User: The target is a bacterial guanylate cyclase domain-containing protein: MTEQVLKRKLAAILSADVEGYSRLMSDDEESTIRTLTIYRSAMTTLIQQHRGRVVDAPGDNLLAEFTSAVDAITGAVEIQRELAEKNAELSGERKMHLRIGVNVGDVVEEEDRIYGDGVNIAARIQEAAESGSVFVKRTKW

The starting nanobody is: QVQLQESGGGLVQAGGSLRLSCAASGSISSIYIMTWYRQAPGKQREWVATMDSDGATGYASSVEGRFTLSRDNAKNTVYLQMNSLKPEDTAVYYCNLLQGVGSYWGQGTQVTVSS

In silico complex, binder last:
Amino acid sequence: MTEQVLKRKLAAILSADVEGYSRLMSDDEESTIRTLTIYRSAMTTLIQQHRGRVVDAPGDNLLAEFTSAVDAITGAVEIQRELAEKNAELSGERKMHLRIGVNVGDVVEEEDRIYGDGVNIAARIQEAAESGSVFVKRTKW
Amino acid sequence: QVQLQESGGGLVQAGGSLRLSCAASGSISSIYIMTWYRQAPGKQREWVATMDSDGATGYASSVEGRFTLSRDNAKNTVYLQMNSLKPEDTAVYYCNLLQGVGSYWGQGTQVTVSS
Repeated sequence: MTEQVLKRKLAAILSADVEGYSRLMSDDEESTIRTLTIYRSAMTTLIQQHRGRVVDAPGDNLLAEFTSAVDAITGAVEIQRELAEKNAELSGERKMHLRIGVNVGDVVEEEDRIYGDGVNIAARIQEAAESGSVFVKRTKW
Repeated sequence: QVQLQESGGGLVQAGGSLRLSCAASGSISSIYIMTWYRQAPGKQREWVATMDSDGATGYASSVEGRFTLSRDNAKNTVYLQMNSLKPEDTAVYYCNLLQGVGSYWGQGTQVTVSS
């Protein structure tokens, strides 16, 4: 007998923001907005390529969910690599460095939806990450 | 509650191979993530490869195609097969286990690739 209304699986929440965003905006608002738009578009593409989904992107923040923790970690690392390449085209003061956190936890999956409180936790983790790196933590949701 | 032991490092010529092991002891969950990182002197720690308890794997672009993860569930051990080694692969390799709310690290194993 196979029944399965709810599955528990290992999933992840990715959270990113820009280091020193206020300073970048104060120095050159137009350039900062242009760079953020380009970088967020690249991030969204990479997240989708790793089977993730952006769930919110307020201000300089970006929040994504993944049904696979491996995909989230791999995607986060690929984002940092691609953004480092894009930063090479900018002068040092205009470079935009991201802090990315990946919070991994148990979630309950119903069809293609994910339930859990990991989203709030991932946002707090990104504040501790070093610029240009990925911080990974496992939390029980 | 969980202890990790890396092994298999050593000195090898460029183009050679090594297999690293990360053996876990203690209470091992059926749901976990095992990750290899490496750190060369004077550099930041670098992600190398990740495997979850379902067997899904991911690799850094610098090692993809050359490094392969595998595991032996009976021994609670994850392996990193490293082929076509380059001097740039020289580092201390660390394994990390995430399960429950815990993050566990081994002490590292040195890999040195001579030209």

How does it sit on the target?

Reply: In CDR1, I31 rests against target L10 and hydrogen-bonds through its backbone to target R138, while I33 nestles among target L10, A69, I73 and V104. D52 and A56 in CDR2 meet target V70, and V101 in CDR3 meets target K140. From the framework, W47 covers target I73, T74 and V77, and Q44 hydrogen-bonds to target E130.

Numbering is sequential along each chain, not by an antibody scheme. Every structure and binding effect here is computed, not measured.

User: What does the first round, G to I at binder position 58, do?

Reply: It is predicted to weaken binding. G58 only grazes target V70 and T74, and the variant has no reliable pose. There may be too little room beside that helix for a branched side chain.

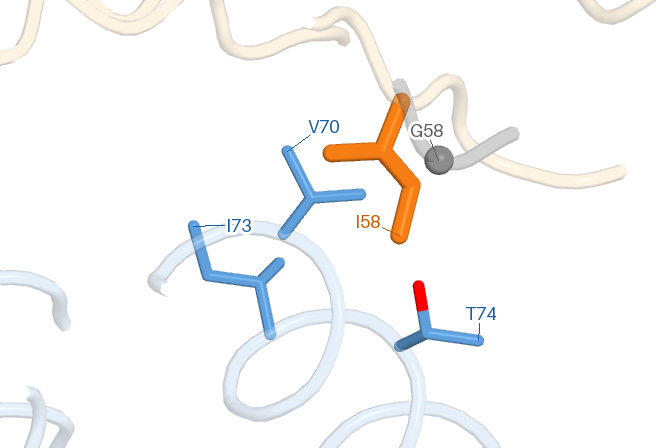
G to I at position 58 near target V70, I73 and T74, with the old residue gray, the new one orange and target residues blue. Each close-up shows one of several predicted models, with close polar atoms joined by dashes; the text follows the consensus of the predictions, so the two can differ.

User: And I to F at position 31?

Reply: That is expected to hurt. Isoleucine lies against target L10 with its backbone bonded to R138, whereas the phenylalanine variant cannot be placed confidently. Both are hydrophobic, so the ring's bulk may be the trouble.

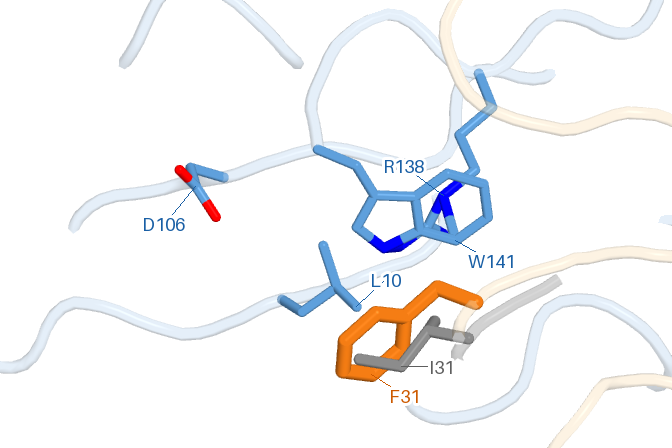
I to F at position 31, with target L10, D106, R138 and W141.

User: What about Q to E at position 99?

Reply: Predicted binding is essentially unchanged, so the starting design remains the baseline. Either residue just brushes target R138, and the added negative charge gains no salt bridge.

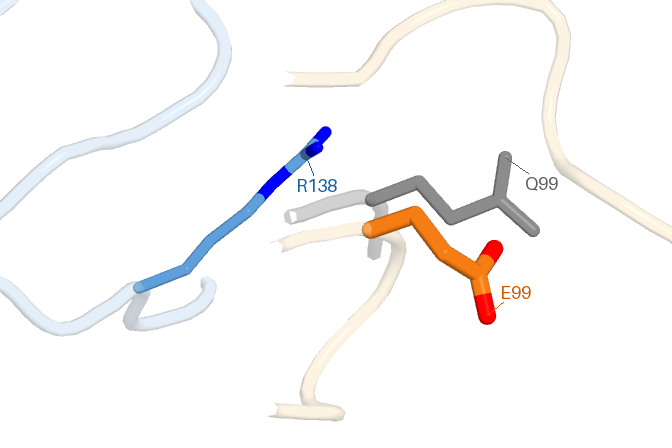
Q to E at position 99, beside target R138.

User: How does I to Y at position 31 fare?

Reply: This replacement is predicted to diminish binding, and no dependable pose emerges. Like phenylalanine, tyrosine may be too large to sit by target L10 while the backbone reaches R138.

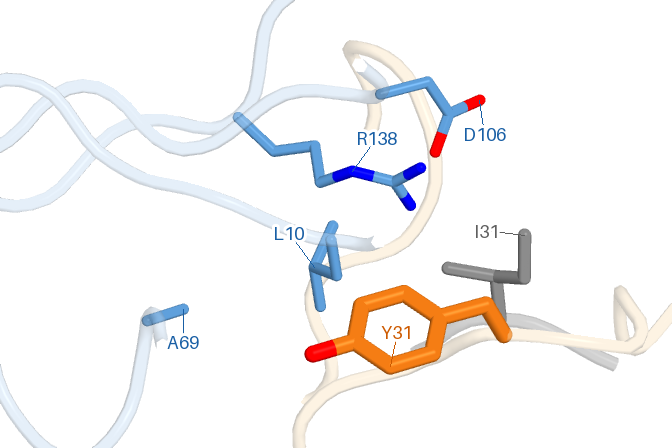
I to Y at position 31, laid onto the earlier pose, with target L10, A69, D106 and R138.

User: What happens with D to S at position 52?

Reply: It is expected to hurt. D52 leans on target V70, and the shorter serine might lose that contact, though the variant's placement is too uncertain to tell.

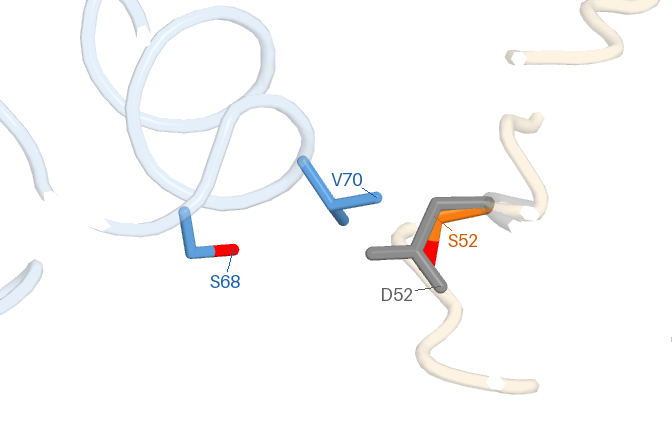
D to S at position 52, laid onto the earlier pose, with target S68 and V70.

User: And D to E at position 52?

Reply: That too is predicted to weaken binding, with no trustworthy pose. Glutamate keeps the charge but adds a carbon, which suggests that charge alone is not enough beside target V70.

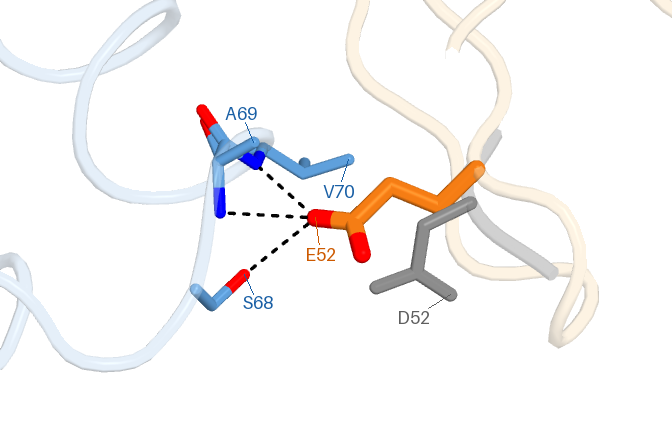
D to E at position 52, with target S68, A69 and V70.

User: What comes of I to N at position 31?

Reply: It is predicted to strengthen binding, and N31 enters the baseline. Asparagine keeps the contact with target L10 and the backbone hydrogen bond to R138, and also touches D106. A compact polar side chain plausibly suits this boundary between hydrophobic and charged target residues.

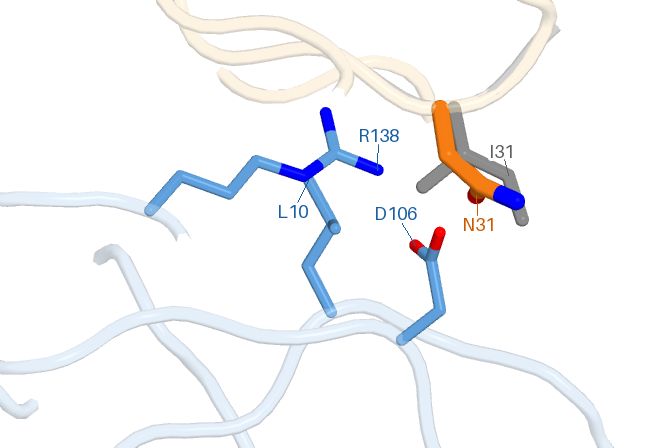
I to N at position 31, with target L10, D106 and R138.

User: On that baseline, what does D to K at position 52 do?

Reply: It is expected to hurt badly. Aspartate sits against target V70, but with lysine the binder finds no convincing position. The extra length, the reversed charge or both could be responsible.

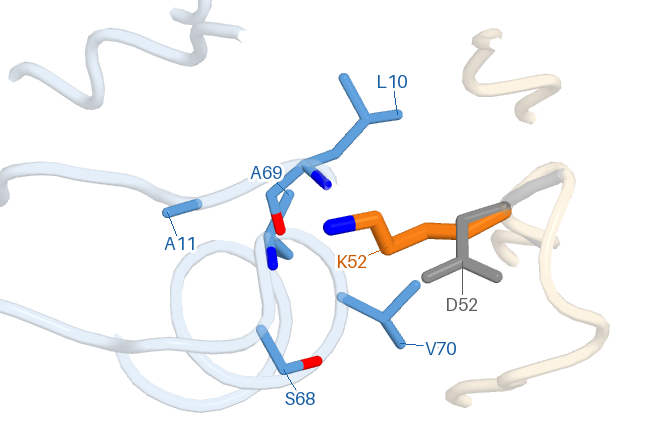
D to K at position 52, laid onto the earlier pose, with target L10, S68, A69 and V70.

User: How about Q to V at position 99?

Reply: This is predicted to boost binding, so V99 is carried forward with N31. Valine, like glutamine, only skims target R138, so the contacts do not explain the gain.

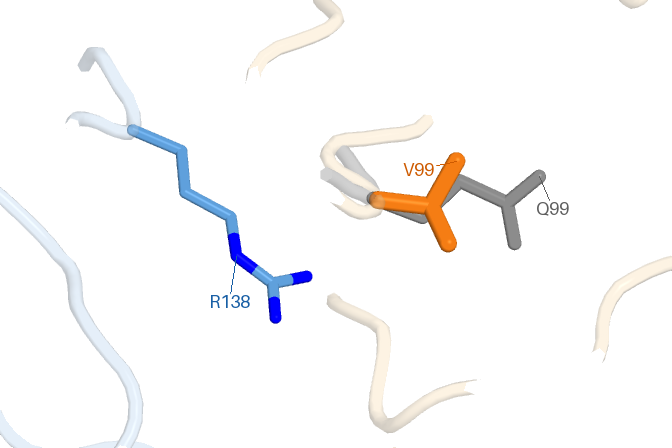
Q to V at position 99, beside target R138.

User: What does a round with L to I at position 98 show?

Reply: The replacement is predicted to diminish binding sharply. L98 rests on target K137, whereas isoleucine meets V104, V136 and R138. Meanwhile, binder N31 loses its backbone bond to target R138, I33 parts from target I73, and W47 from target T74. Branching closer to the backbone may nudge CDR3 enough to unsettle the wider interface.

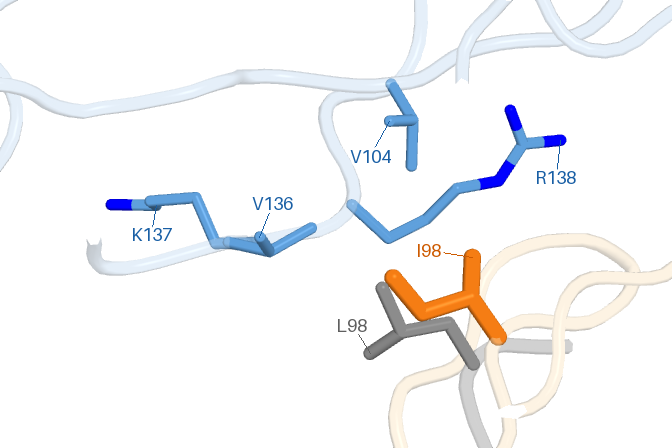
L to I at position 98, with target V104, V136, K137 and R138.

User: And N to E at position 31 together with L to D at position 98?

Reply: The pair is predicted to weaken binding greatly. In the current baseline, N31 touches target L10 and hydrogen-bonds to R138 and to the backbone of R8. E31 instead forms a salt bridge with R138. D98 trades target K137 for contact with S133 and a hydrogen bond to the V134 backbone.

The binder shifts, taking I33 off target L10 and V104, and D52 off target V70. The new polar contacts apparently cannot repay the lost packing, though neither replacement can be blamed alone.

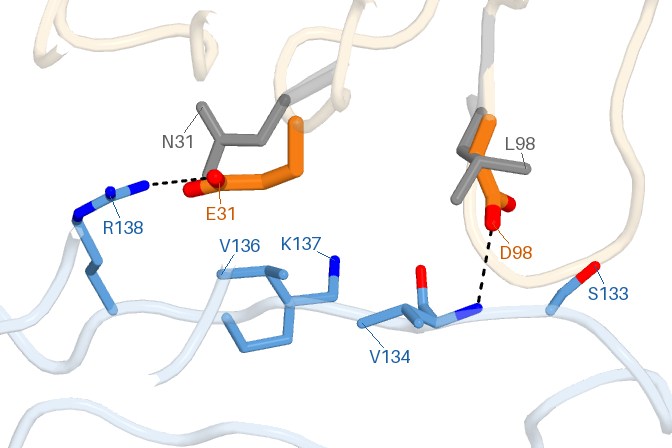
N to E at position 31 and L to D at position 98, with the old binder laid onto the new pose, near target S133, V134, K137 and R138.

User: What about Y to T at position 32?

Reply: It is expected to hurt a great deal, and leaves the pose unresolved. Y32 makes only glancing contact with target L10 and R138, which hardly explains so large an effect. Its ring may help hold CDR1 in shape.

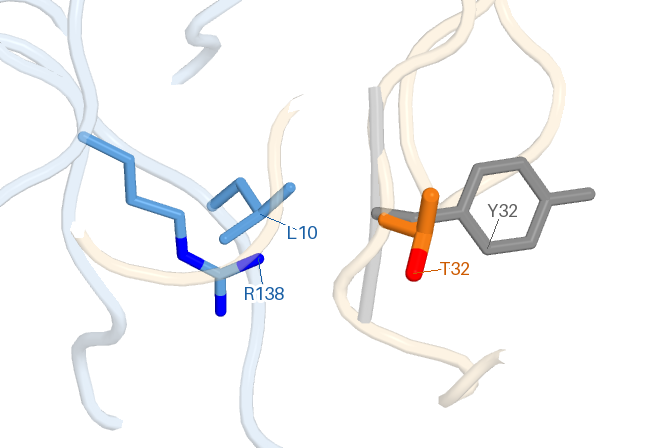
Y to T at position 32, laid onto the earlier pose, with target L10 and R138.

User: How does N to W at position 31 turn out?

Reply: Tryptophan is predicted to diminish binding severely, with no reliable placement. Its large ring system probably cannot fit where asparagine engages target R8, L10 and R138, in keeping with the other aromatics tried here.

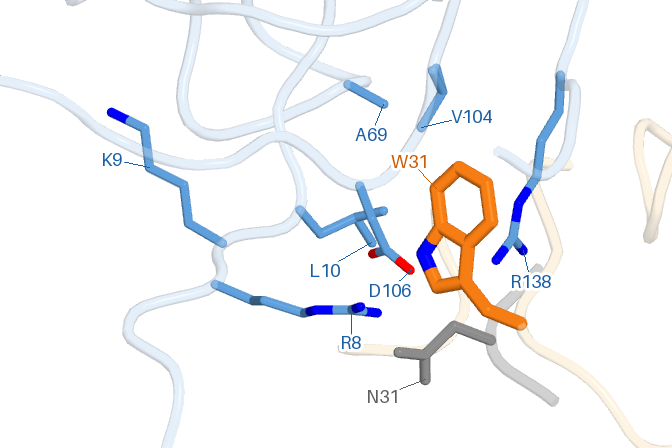
N to W at position 31, with target R8, L10, D106 and R138.

User: And G to R at position 58?

Reply: That is predicted to weaken binding substantially, and no credible pose results. As with isoleucine, a side chain may crowd the spot where glycine passes target V70 and T74, and arginine also brings a charge to accommodate.

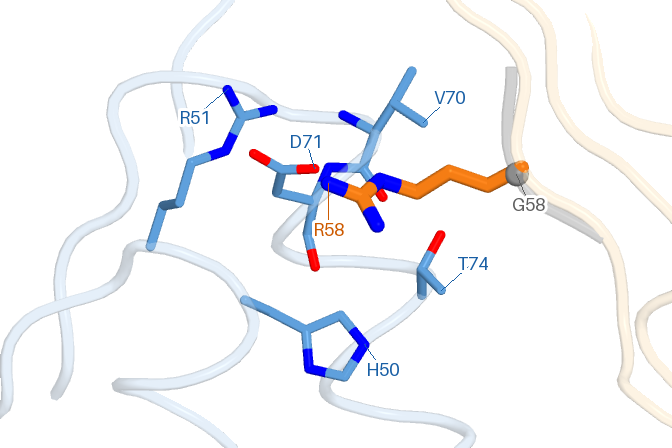
G to R at position 58, laid onto the earlier pose, with target H50, R51, V70, D71 and T74.

User: What about Y to F at position 32 combined with I to L at position 33?

Reply: Together they are expected to help greatly, and both join the baseline. F32 keeps the ring without the hydroxyl and still only brushes target L10 and R138. L33 retains target L10 and V104 and touches A69 in place of I73, while binder V101 gains contact with target T139. Leucine's shape may suit this hydrophobic patch better, but the round does not separate the two replacements.

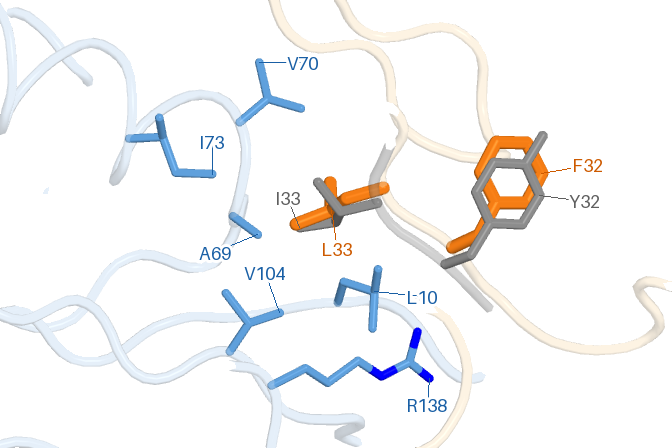
Y to F at position 32 and I to L at position 33, with target L10, A69, I73, V104 and R138.

User: What does L to F at position 98 do?

Reply: It is predicted to diminish binding markedly. In this baseline, L98 lies against target R138 and hydrogen-bonds to it through the backbone, whereas phenylalanine scarcely reaches target V134. Binder N31 also loses its bond to target R8, L33 its contact with target V104, and Q44 its bond to target E130. The ring seems to disturb how the whole binder sits.

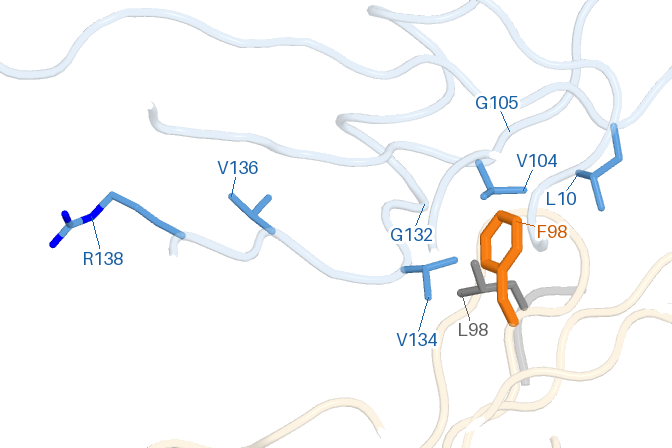
L to F at position 98, with target V104, V134, V136 and R138.

User: Which design comes out best overall?

Reply: The one carrying N31, F32, L33 and V99, which is predicted to bind far more strongly than the start and has a confidently modelled interface: QVQLQESGGGLVQAGGSLRLSCAASGSISSNFLMTWYRQAPGKQREWVATMDSDGATGYASSVEGRFTLSRDNAKNTVYLQMNSLKPEDTAVYYCNLLVGVGSYWGQGTQVTVSS

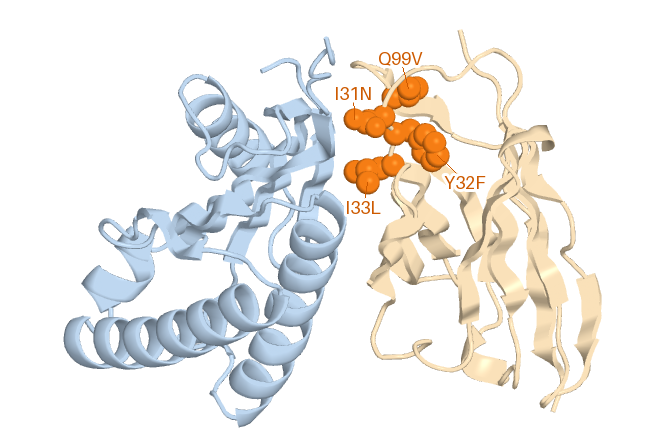
The whole final complex, with the target pale blue, the binder pale orange and the side chains that differ from the start as orange spheres.

User: What does this target want from a binder?

Reply: The predictions favor hydrophobic packing bordered by hydrogen bonds. Binder L33 covers target L10, A69 and V104, W47 covers target I73, T74 and V77, and V101 meets target T139 and K140. The backbones of binder N31, L98 and G100 hold target R138, while framework Q44 and S61 bond to target E130 and R81, respectively.

On the binder, they favor a compact, neutral polar residue at 31, an aromatic ring at 32 paired with leucine at 33, and valine at 99. They also favor keeping D52, G58 and L98. They disfavor aromatics at 31, threonine at 32, bulk at 58, and even conservative replacements at 52 and 98. In these models, a new contact is a poor trade when it costs established packing elsewhere.